# Fitting a minibinder to a Vibrio prepilin-type protein

How can a small protein grip a surface that mixes greasy side chains with hydroxyls, amides and charges? Covering nonpolar atoms is usually favorable, but burying a polar group costs it its hydrogen bonds to water. That is the problem posed by this helix-and-strand site on a Vibrio prepilin-type cleavage/methylation domain-containing protein.

Target sequence: MKTLLSVFLFTVSFQTFAIENWTGEVKWVNVDENGSAYIFIDNPRSGPKSNFTCGNHNIVYLGTKNRPANSAFLSQALMVYTTGNTIRFGIRGNGDSCEATYISAR

Starting binder, 77 residues: SEEPRRRLLAALADPEATDDEPFSAFERRLGARVRDDGDGDDGDERRRRLLSALRSNRSSHLDSIRSLRRAIAEAAQ

Predicted starting complex, target first:
Amino acid sequence: MKTLLSVFLFTVSFQTFAIENWTGEVKWVNVDENGSAYIFIDNPRSGPKSNFTCGNHNIVYLGTKNRPANSAFLSQALMVYTTGNTIRFGIRGNGDSCEATYISAR
Amino acid sequence: SEEPRRRLLAALADPEATDDEPFSAFERRLGARVRDDGDGDDGDERRRRLLSALRSNRSSHLDSIRSLRRAIAEAAQ
Repeated sequence: MKTLLSVFLFTVSFQTFAIENWTGEVKWVNVDENGSAYIFIDNPRSGPKSNFTCGNHNIVYLGTKNRPANSAFLSQALMVYTTGNTIRFGIRGNGDSCEATYISAR
Repeated sequence: SEEPRRRLLAALADPEATDDEPFSAFERRLGARVRDDGDGDDGDERRRRLLSALRSNRSSHLDSIRSLRRAIAEAAQ
């Protein structure tokens, strides 16, 4: 019983993935009529990783897809886009449903 | 196209500038950047949406600008 509980807890821990940390340049910012917004990331990089999973033009939503954008994320994205600075960000999801978990203009 | 970027950076570094001065410089920079960016250029509609989004998000943007100005001032000391 104790051995099965230990294995279960260990297995559950493996299913909790760390949030990925990426760097790149904002190619552009898109804002839809409903207030949903996303960024196109140029040259996404995370150390030796080369397979950015947000495949359709490296799109990352600034909040939940089809919902009004997170105001702080949109502010940071617009700042990076206009200044040309590098953006550091985390992602959740893949393909057409990648969402930023954090954004830092730097 | 580099002129608006230079003006924005100068306004961010100026301790006597009002919060409105950096925001106006940012509006000009964004407008210039969208015009210079030829990819997927749907012309005025894309520019209009981005500028409208910036203005609707003014409060959050001003908070970001204030934080950046504080960081620049601290680094200068």

All structures and binding outcomes here are computed, not measured. Each trial mutates the binder and is compared with the reference, the best design so far, which is initially the starting binder.

## Trial 1: L8T and A53N

If the reference acquires L8T and A53N, which way does binding move?

Prediction: Downward. Both mutations make nonpolar positions more polar, Leu8 in binder helix 1 and Ala53 in helix 3. Neither design is placed reliably on the target, so contacts cannot explain the loss, and neither mutation can be singled out.

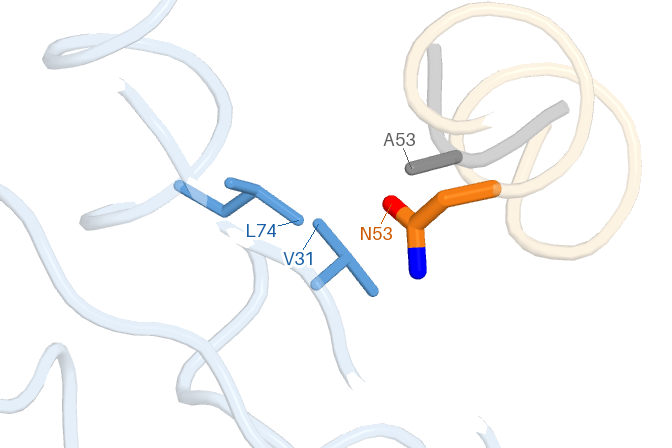
A53N, with the old side chain gray, the new one orange, and target Val31 and Leu74 blue. Each close-up shows one of several predicted models, with close polar atoms joined by dashes; the discussion ignores those that don't recur across predictions.

## Trial 2: F26I and R49L

What do F26I and R49L do to binding?

Prediction: Nothing notable. Binder helix 2 trades an aromatic ring for a branched side chain, and helix 3 loses a positive charge. Placement remains uncertain, and the pair is not kept.

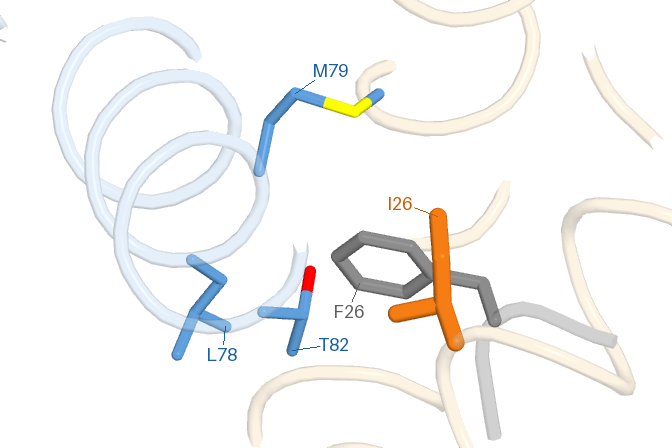
F26I with target Leu78, Met79 and Thr82.

## Trial 3: F26I

Does F26I alone improve binding, or is it a liability?

Prediction: It is a liability. No dependable contacts explain this, but isoleucine is smaller than phenylalanine and branches next to the backbone. The comparison with trial 2 suggests that R49L offsets the cost there.

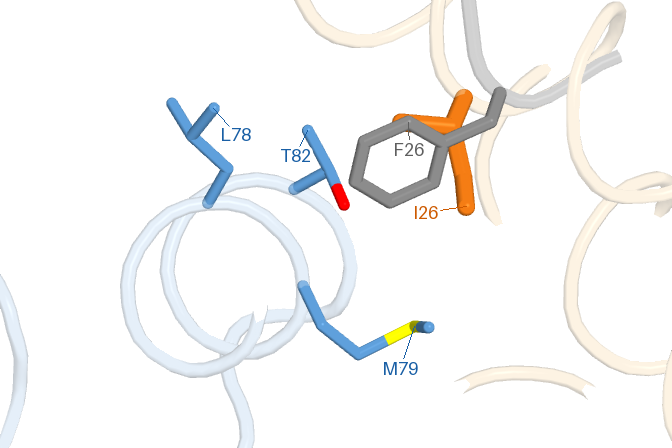
F26I alone, with target Leu78, Met79 and Thr82.

## Trial 4: F26L

What is the binding verdict on F26L?

Prediction: Unfavorable, with weaker binding. Leucine is nonpolar and suits helices, so those properties seem insufficient at binder position 26. The ring's size or shape may matter, though the docking is too uncertain to show how.

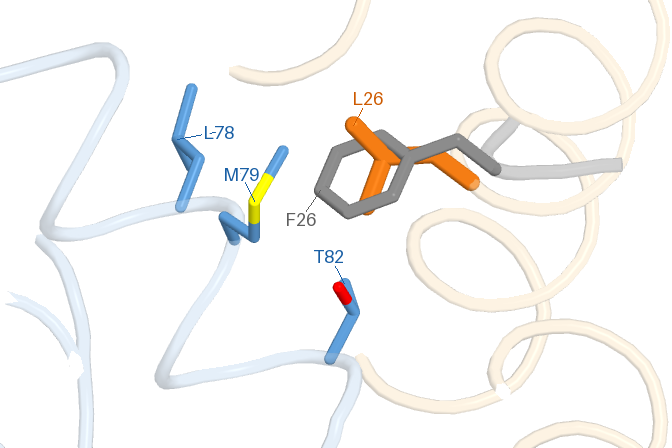
F26L with target Leu78, Met79 and Thr82.

## Trial 5: L8F and R33V

Would we welcome or regret L8F with R33V?

Prediction: Neither, as binding is about the same. Binder helix 1 gains a ring, while helix 2 swaps a long, charged side chain for a short, nonpolar one. No clear binding mode emerges, and opposing effects could be cancelling. The reference stays.

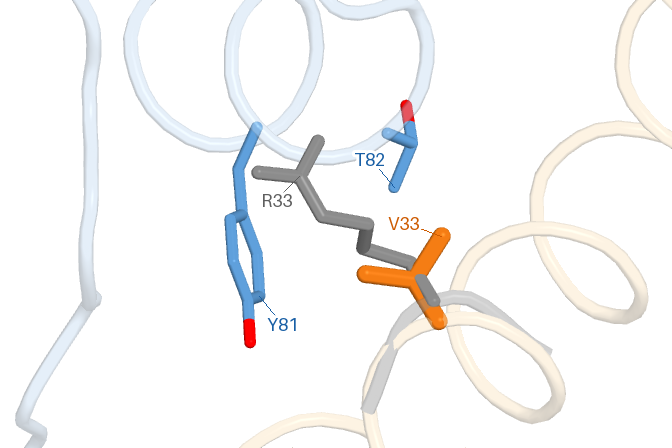
R33V with target Tyr81 and Thr82, the old binder overlaid on the new pose.

## Trial 6: R46F

If the reference takes on R46F, where does binding go?

Prediction: Down. Phenylalanine removes a charge and hydrogen-bond donors from binder helix 3. A ring may be a poor substitute for that chemistry, but neither model offers trustworthy contacts.

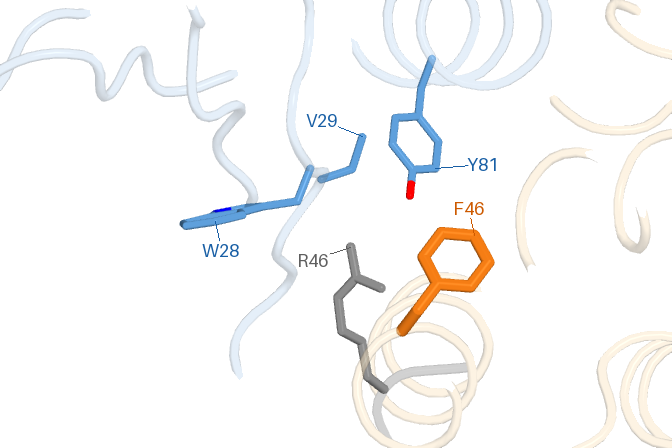
R46F with target Trp28, Val29 and Tyr81.

## Trial 7: F26R

What does F26R do to binding?

Prediction: It weakens binding. Charged arginine, like isoleucine and leucine, falls short of the binder's Phe26. This fits a preference for the aromatic ring, although the interface is still unresolved.

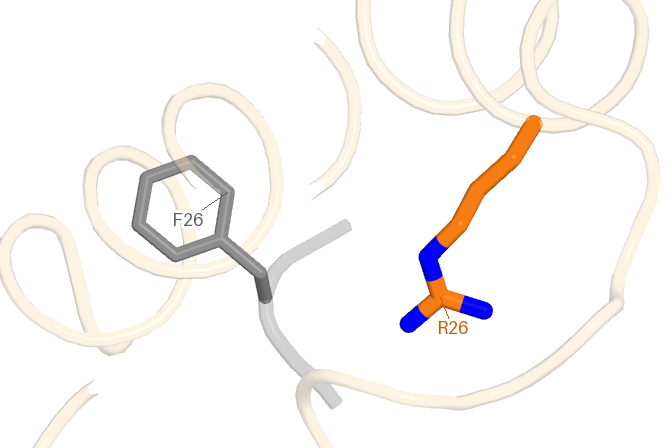
F26R, the old binder overlaid on the new pose, with no target residue near enough to draw.

## Trial 8: L30P

Is L30P an improvement or a liability?

Prediction: A liability. Proline lacks the backbone hydrogen that a helix uses for hydrogen bonding, so it may distort binder helix 2. There are no reliable contacts to check this against.

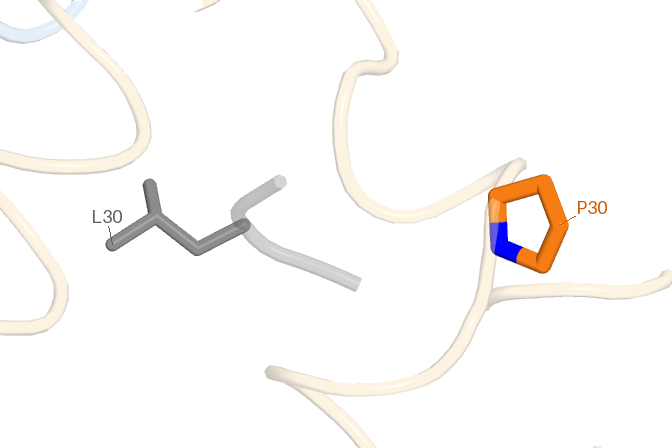
L30P, the old binder overlaid on the new pose, with no target residue in drawing range.

## Trial 9: L30A and L50D

What is the verdict on L30A with L50D?

Prediction: Unfavorable, as binding weakens. Binder helices 2 and 3 each lose a leucine, and helix 3 gains a negative charge. Lost nonpolar packing is plausible, but the placement is unsettled and the two effects cannot be separated.

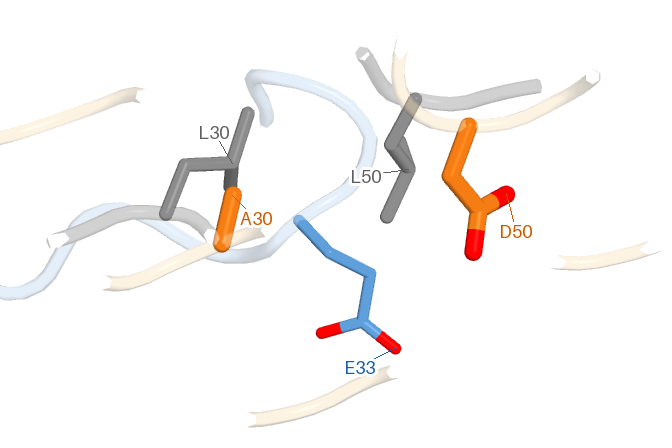
L30A and L50D with target Glu33, the old binder overlaid on the new pose.

## Trial 10: H61V

Would we welcome or regret H61V?

Prediction: Welcome it, since binding improves. The binder now adopts a well-defined position, with Val61 in helix 3 resting against Ser75 on the target helix. A compact, nonpolar side chain probably fits here more easily than histidine's polar ring. H61V joins the reference.

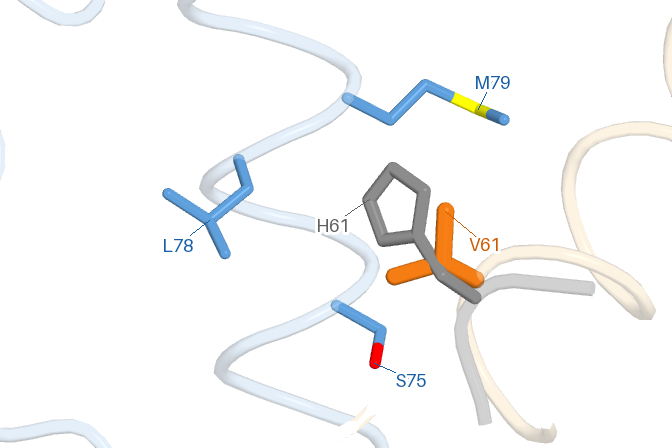
H61V with target Ser75, Leu78 and Met79.

## Trial 11: R33F

If the reference acquires R33F, which way does binding move?

Prediction: Downward. Arg33 in binder helix 2 lies against target Tyr81 and hydrogen-bonds to its backbone. Phenylalanine cannot make that bond, which may be why the variant no longer docks convincingly.

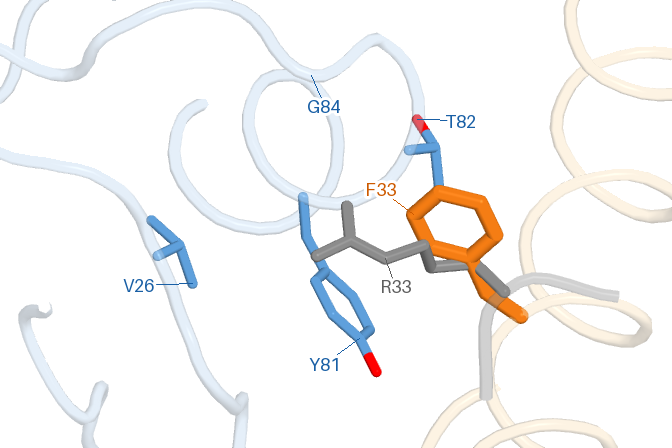
R33F with target Val26, Tyr81, Thr82 and Gly84.

## Trial 12: R46A and N57S

What do R46A and N57S do to binding?

Prediction: They weaken it greatly. In binder helix 3, Arg46 leans on target Trp28 and hydrogen-bonds to the backbone of target Val29, while Asn57 touches and hydrogen-bonds to target Ser71. Shortening both leaves the binder's position uncertain. Either anchor, or both, could account for the loss.

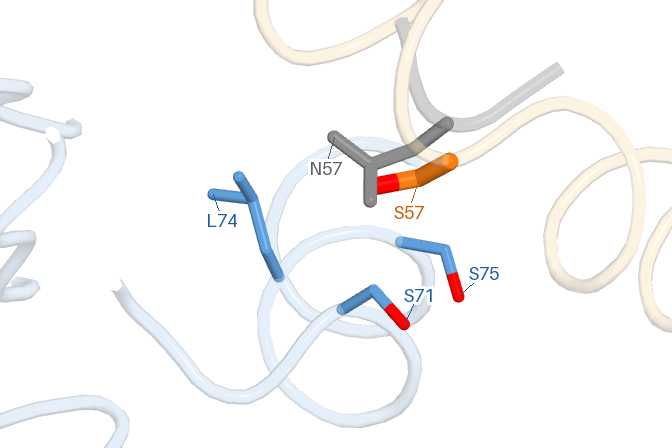
N57S with target Ser71, Leu74 and Ser75.

## Trial 13: L50W

Does L50W help binding or hinder it?

Prediction: It hinders binding. Leu50 in binder helix 3 sits against the target's strand residues Val29 and Val31, a match of nonpolar side chains. With tryptophan, no dependable placement remains, perhaps because its double ring is too bulky.

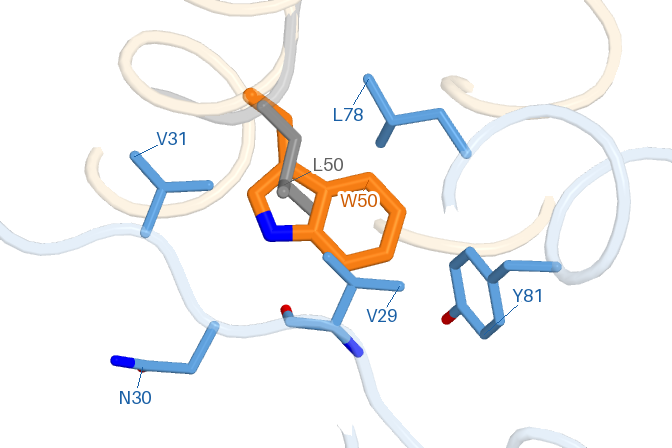
L50W overlaid on the earlier pose, with target Val29, Asn30, Val31, Leu78 and Tyr81.

## Trial 14: R5L and R29A

What is the binding verdict on R5L with R29A?

Prediction: Favorable, with much stronger binding. In binder helix 1, Arg5 has no lasting target contact, whereas Leu5 meets target Thr83. In helix 2, Arg29 lies against target Thr82 and hydrogen-bonds to its backbone, while Ala29 only grazes it.

Elsewhere, binder Leu30 gains packing against target Leu78, and binder Ser60 against target Ser71. Binder Phe26, Asn57 and Ser64 lose packing against target Thr83, Ser71 and Met79, respectively. Leucine may suit threonine's methyl group, and alanine may let the helices resettle, but neither mutation is tested alone. Both are carried forward.

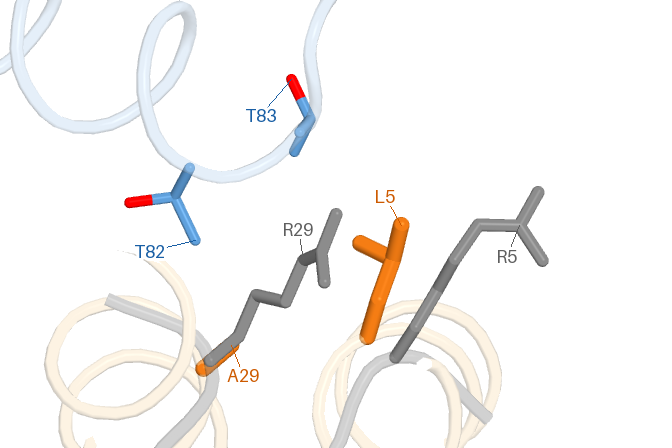
R29A and R5L with target Thr82 and Thr83.

## Trial 15: L8N

Would we welcome or regret L8N?

Prediction: Regret it, since binding gets far worse. Leu8 in binder helix 1 only brushes target Thr82 and Thr83. Asn8 makes no consistent target contact, and binder Leu9 now meets Thr83. These small shifts hardly explain so large a loss. Leu8 may instead support the binder's own fold, which would also fit the results of the pairs containing polar threonine and nonpolar phenylalanine.

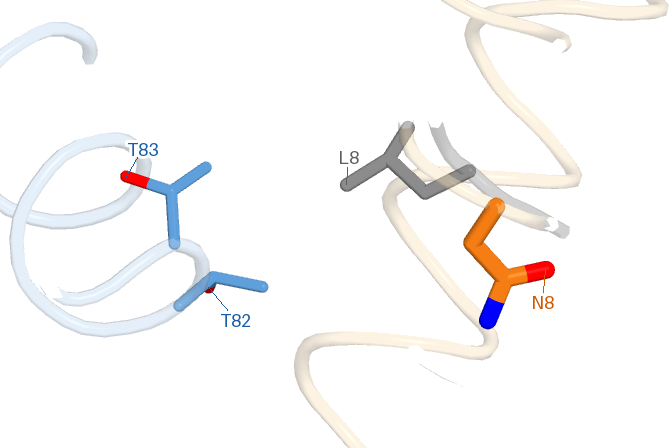
L8N with target Thr82 and Thr83.

## Trial 16: S64V

If the reference takes on S64V, where does binding go?

Prediction: Up. Ser64 in binder helix 3 hydrogen-bonds to target Gln76. Val64 gives up that bond but nestles against target Ser75, Gln76 and Met79. The broader packing, including nonpolar methionine, apparently outweighs the polar link. S64V joins the reference.

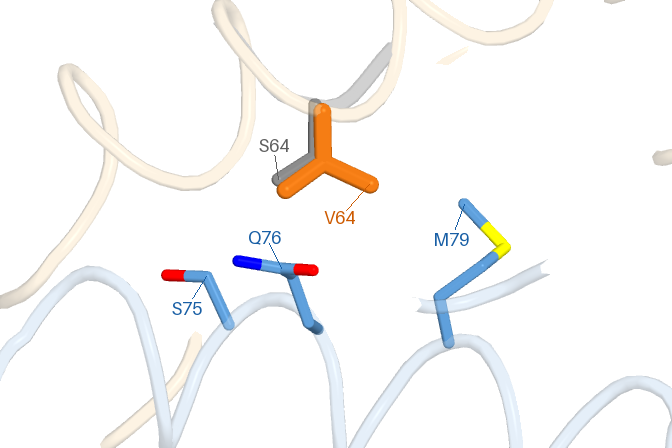
S64V with target Ser75, Gln76 and Met79.

## Trial 17: N57H

What does N57H do to binding?

Prediction: Binding holds steady. In binder helix 3, His57 keeps asparagine's hydrogen bond to target Ser71 and adds packing against target Ser71 and Leu74. However, binder Ser60 loses its own bond to Ser71, possibly cancelling the gain. The mutation is not kept.

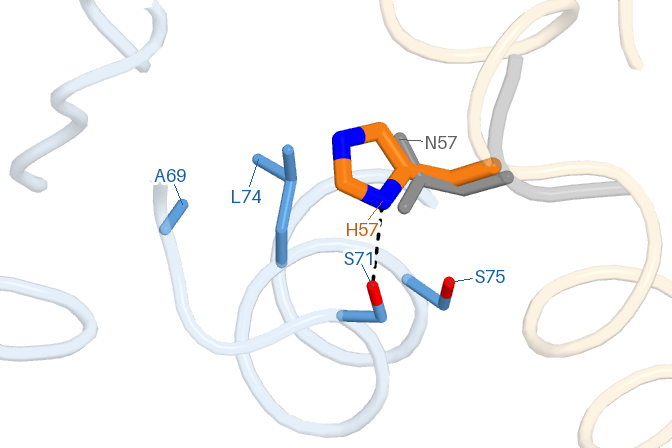
N57H with target Ala69, Ser71, Leu74 and Ser75.

## Trial 18: S60A

Does S60A improve binding, or is it a liability?

Prediction: Neither. Ser60 in binder helix 3 touches and hydrogen-bonds to target Ser71, and alanine retains only the packing. The hydroxyl seems to add little, perhaps because water is an equally good partner. The reference keeps serine.

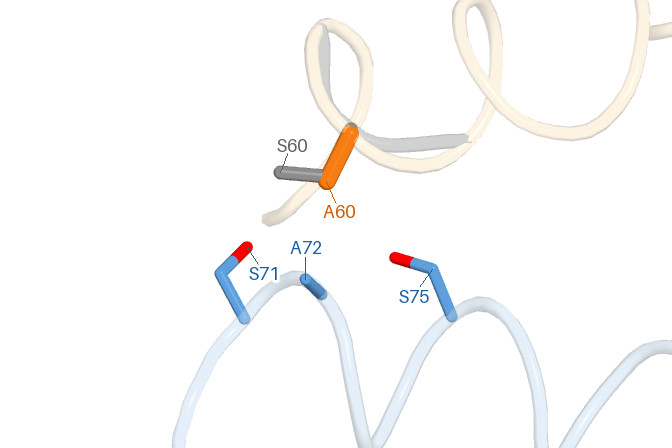
S60A with target Ser71, Ala72 and Ser75, the old binder overlaid on the new pose.

## Trial 19: R33G and S60H

What is the verdict on R33G with S60H?

Prediction: Unfavorable, with far weaker binding and no settled placement. Glycine removes the side chain through which binder Arg33 contacts target Tyr81 and Thr82 and bonds to the Tyr81 backbone. It may also loosen helix 2. Histidine may crowd the spot where binder Ser60 meets target Ser71. Their shares of the loss are unknown.

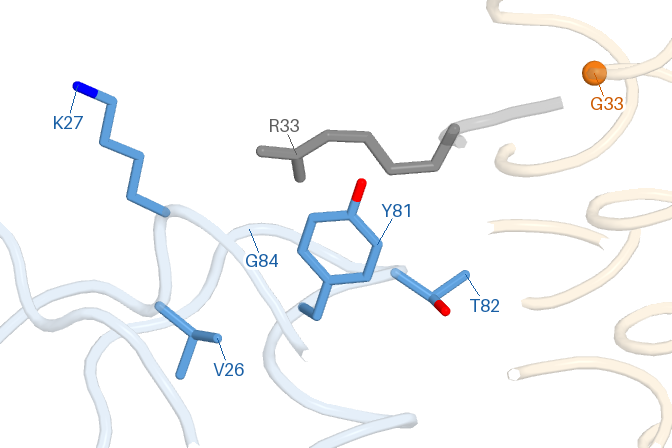
R33G overlaid on the earlier pose, with target Val26, Lys27, Tyr81, Thr82 and Gly84.

## What this target wants

The best design is the reference from trial 16. It carries R5L, R29A, H61V and S64V, has a confidently modelled interface, and is predicted to bind far better than the start.

Final sequence: SEEPLRRLLAALADPEATDDEPFSAFERALGARVRDDGDGDDGDERRRRLLSALRSNRSSVLDVIRSLRRAIAEAAQ

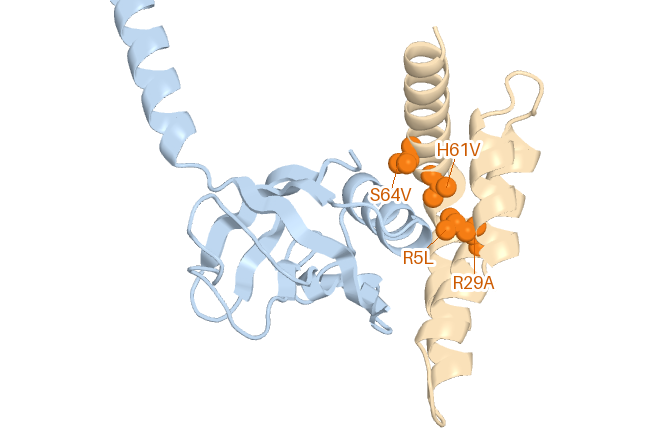
The final complex, with the target pale blue, the binder pale orange and the side chains that differ from the start as orange spheres.

The predictions favor nonpolar coverage of the target helix. Compact valines at binder positions 61 and 64 together cover target Ser75, Gln76 and Met79. Binder Phe26, preferred over each single replacement tried, spans target Leu78, Met79 and Thr82, supported by binder Leu30, Leu54 and Leu68. Binder Leu5 and Ala29 are favored as a pair near target Thr82 and Thr83. Against the target's strand valines, binder position 50 favors leucine over tryptophan.

Polar contacts complete the modelled interface. Binder Arg33 reaches the backbone of target Tyr81, and binder position 57 bonds to target Ser71 as either asparagine or histidine. Binder Arg46, beside target Trp28, also appears worth keeping, while position 60 accepts serine or alanine.

The predictions disfavor a polar side chain at binder position 8, proline at 30, and phenylalanine at 33 or 46. They do not reward every hydrogen bond: at position 64, nonpolar packing is expected to serve better.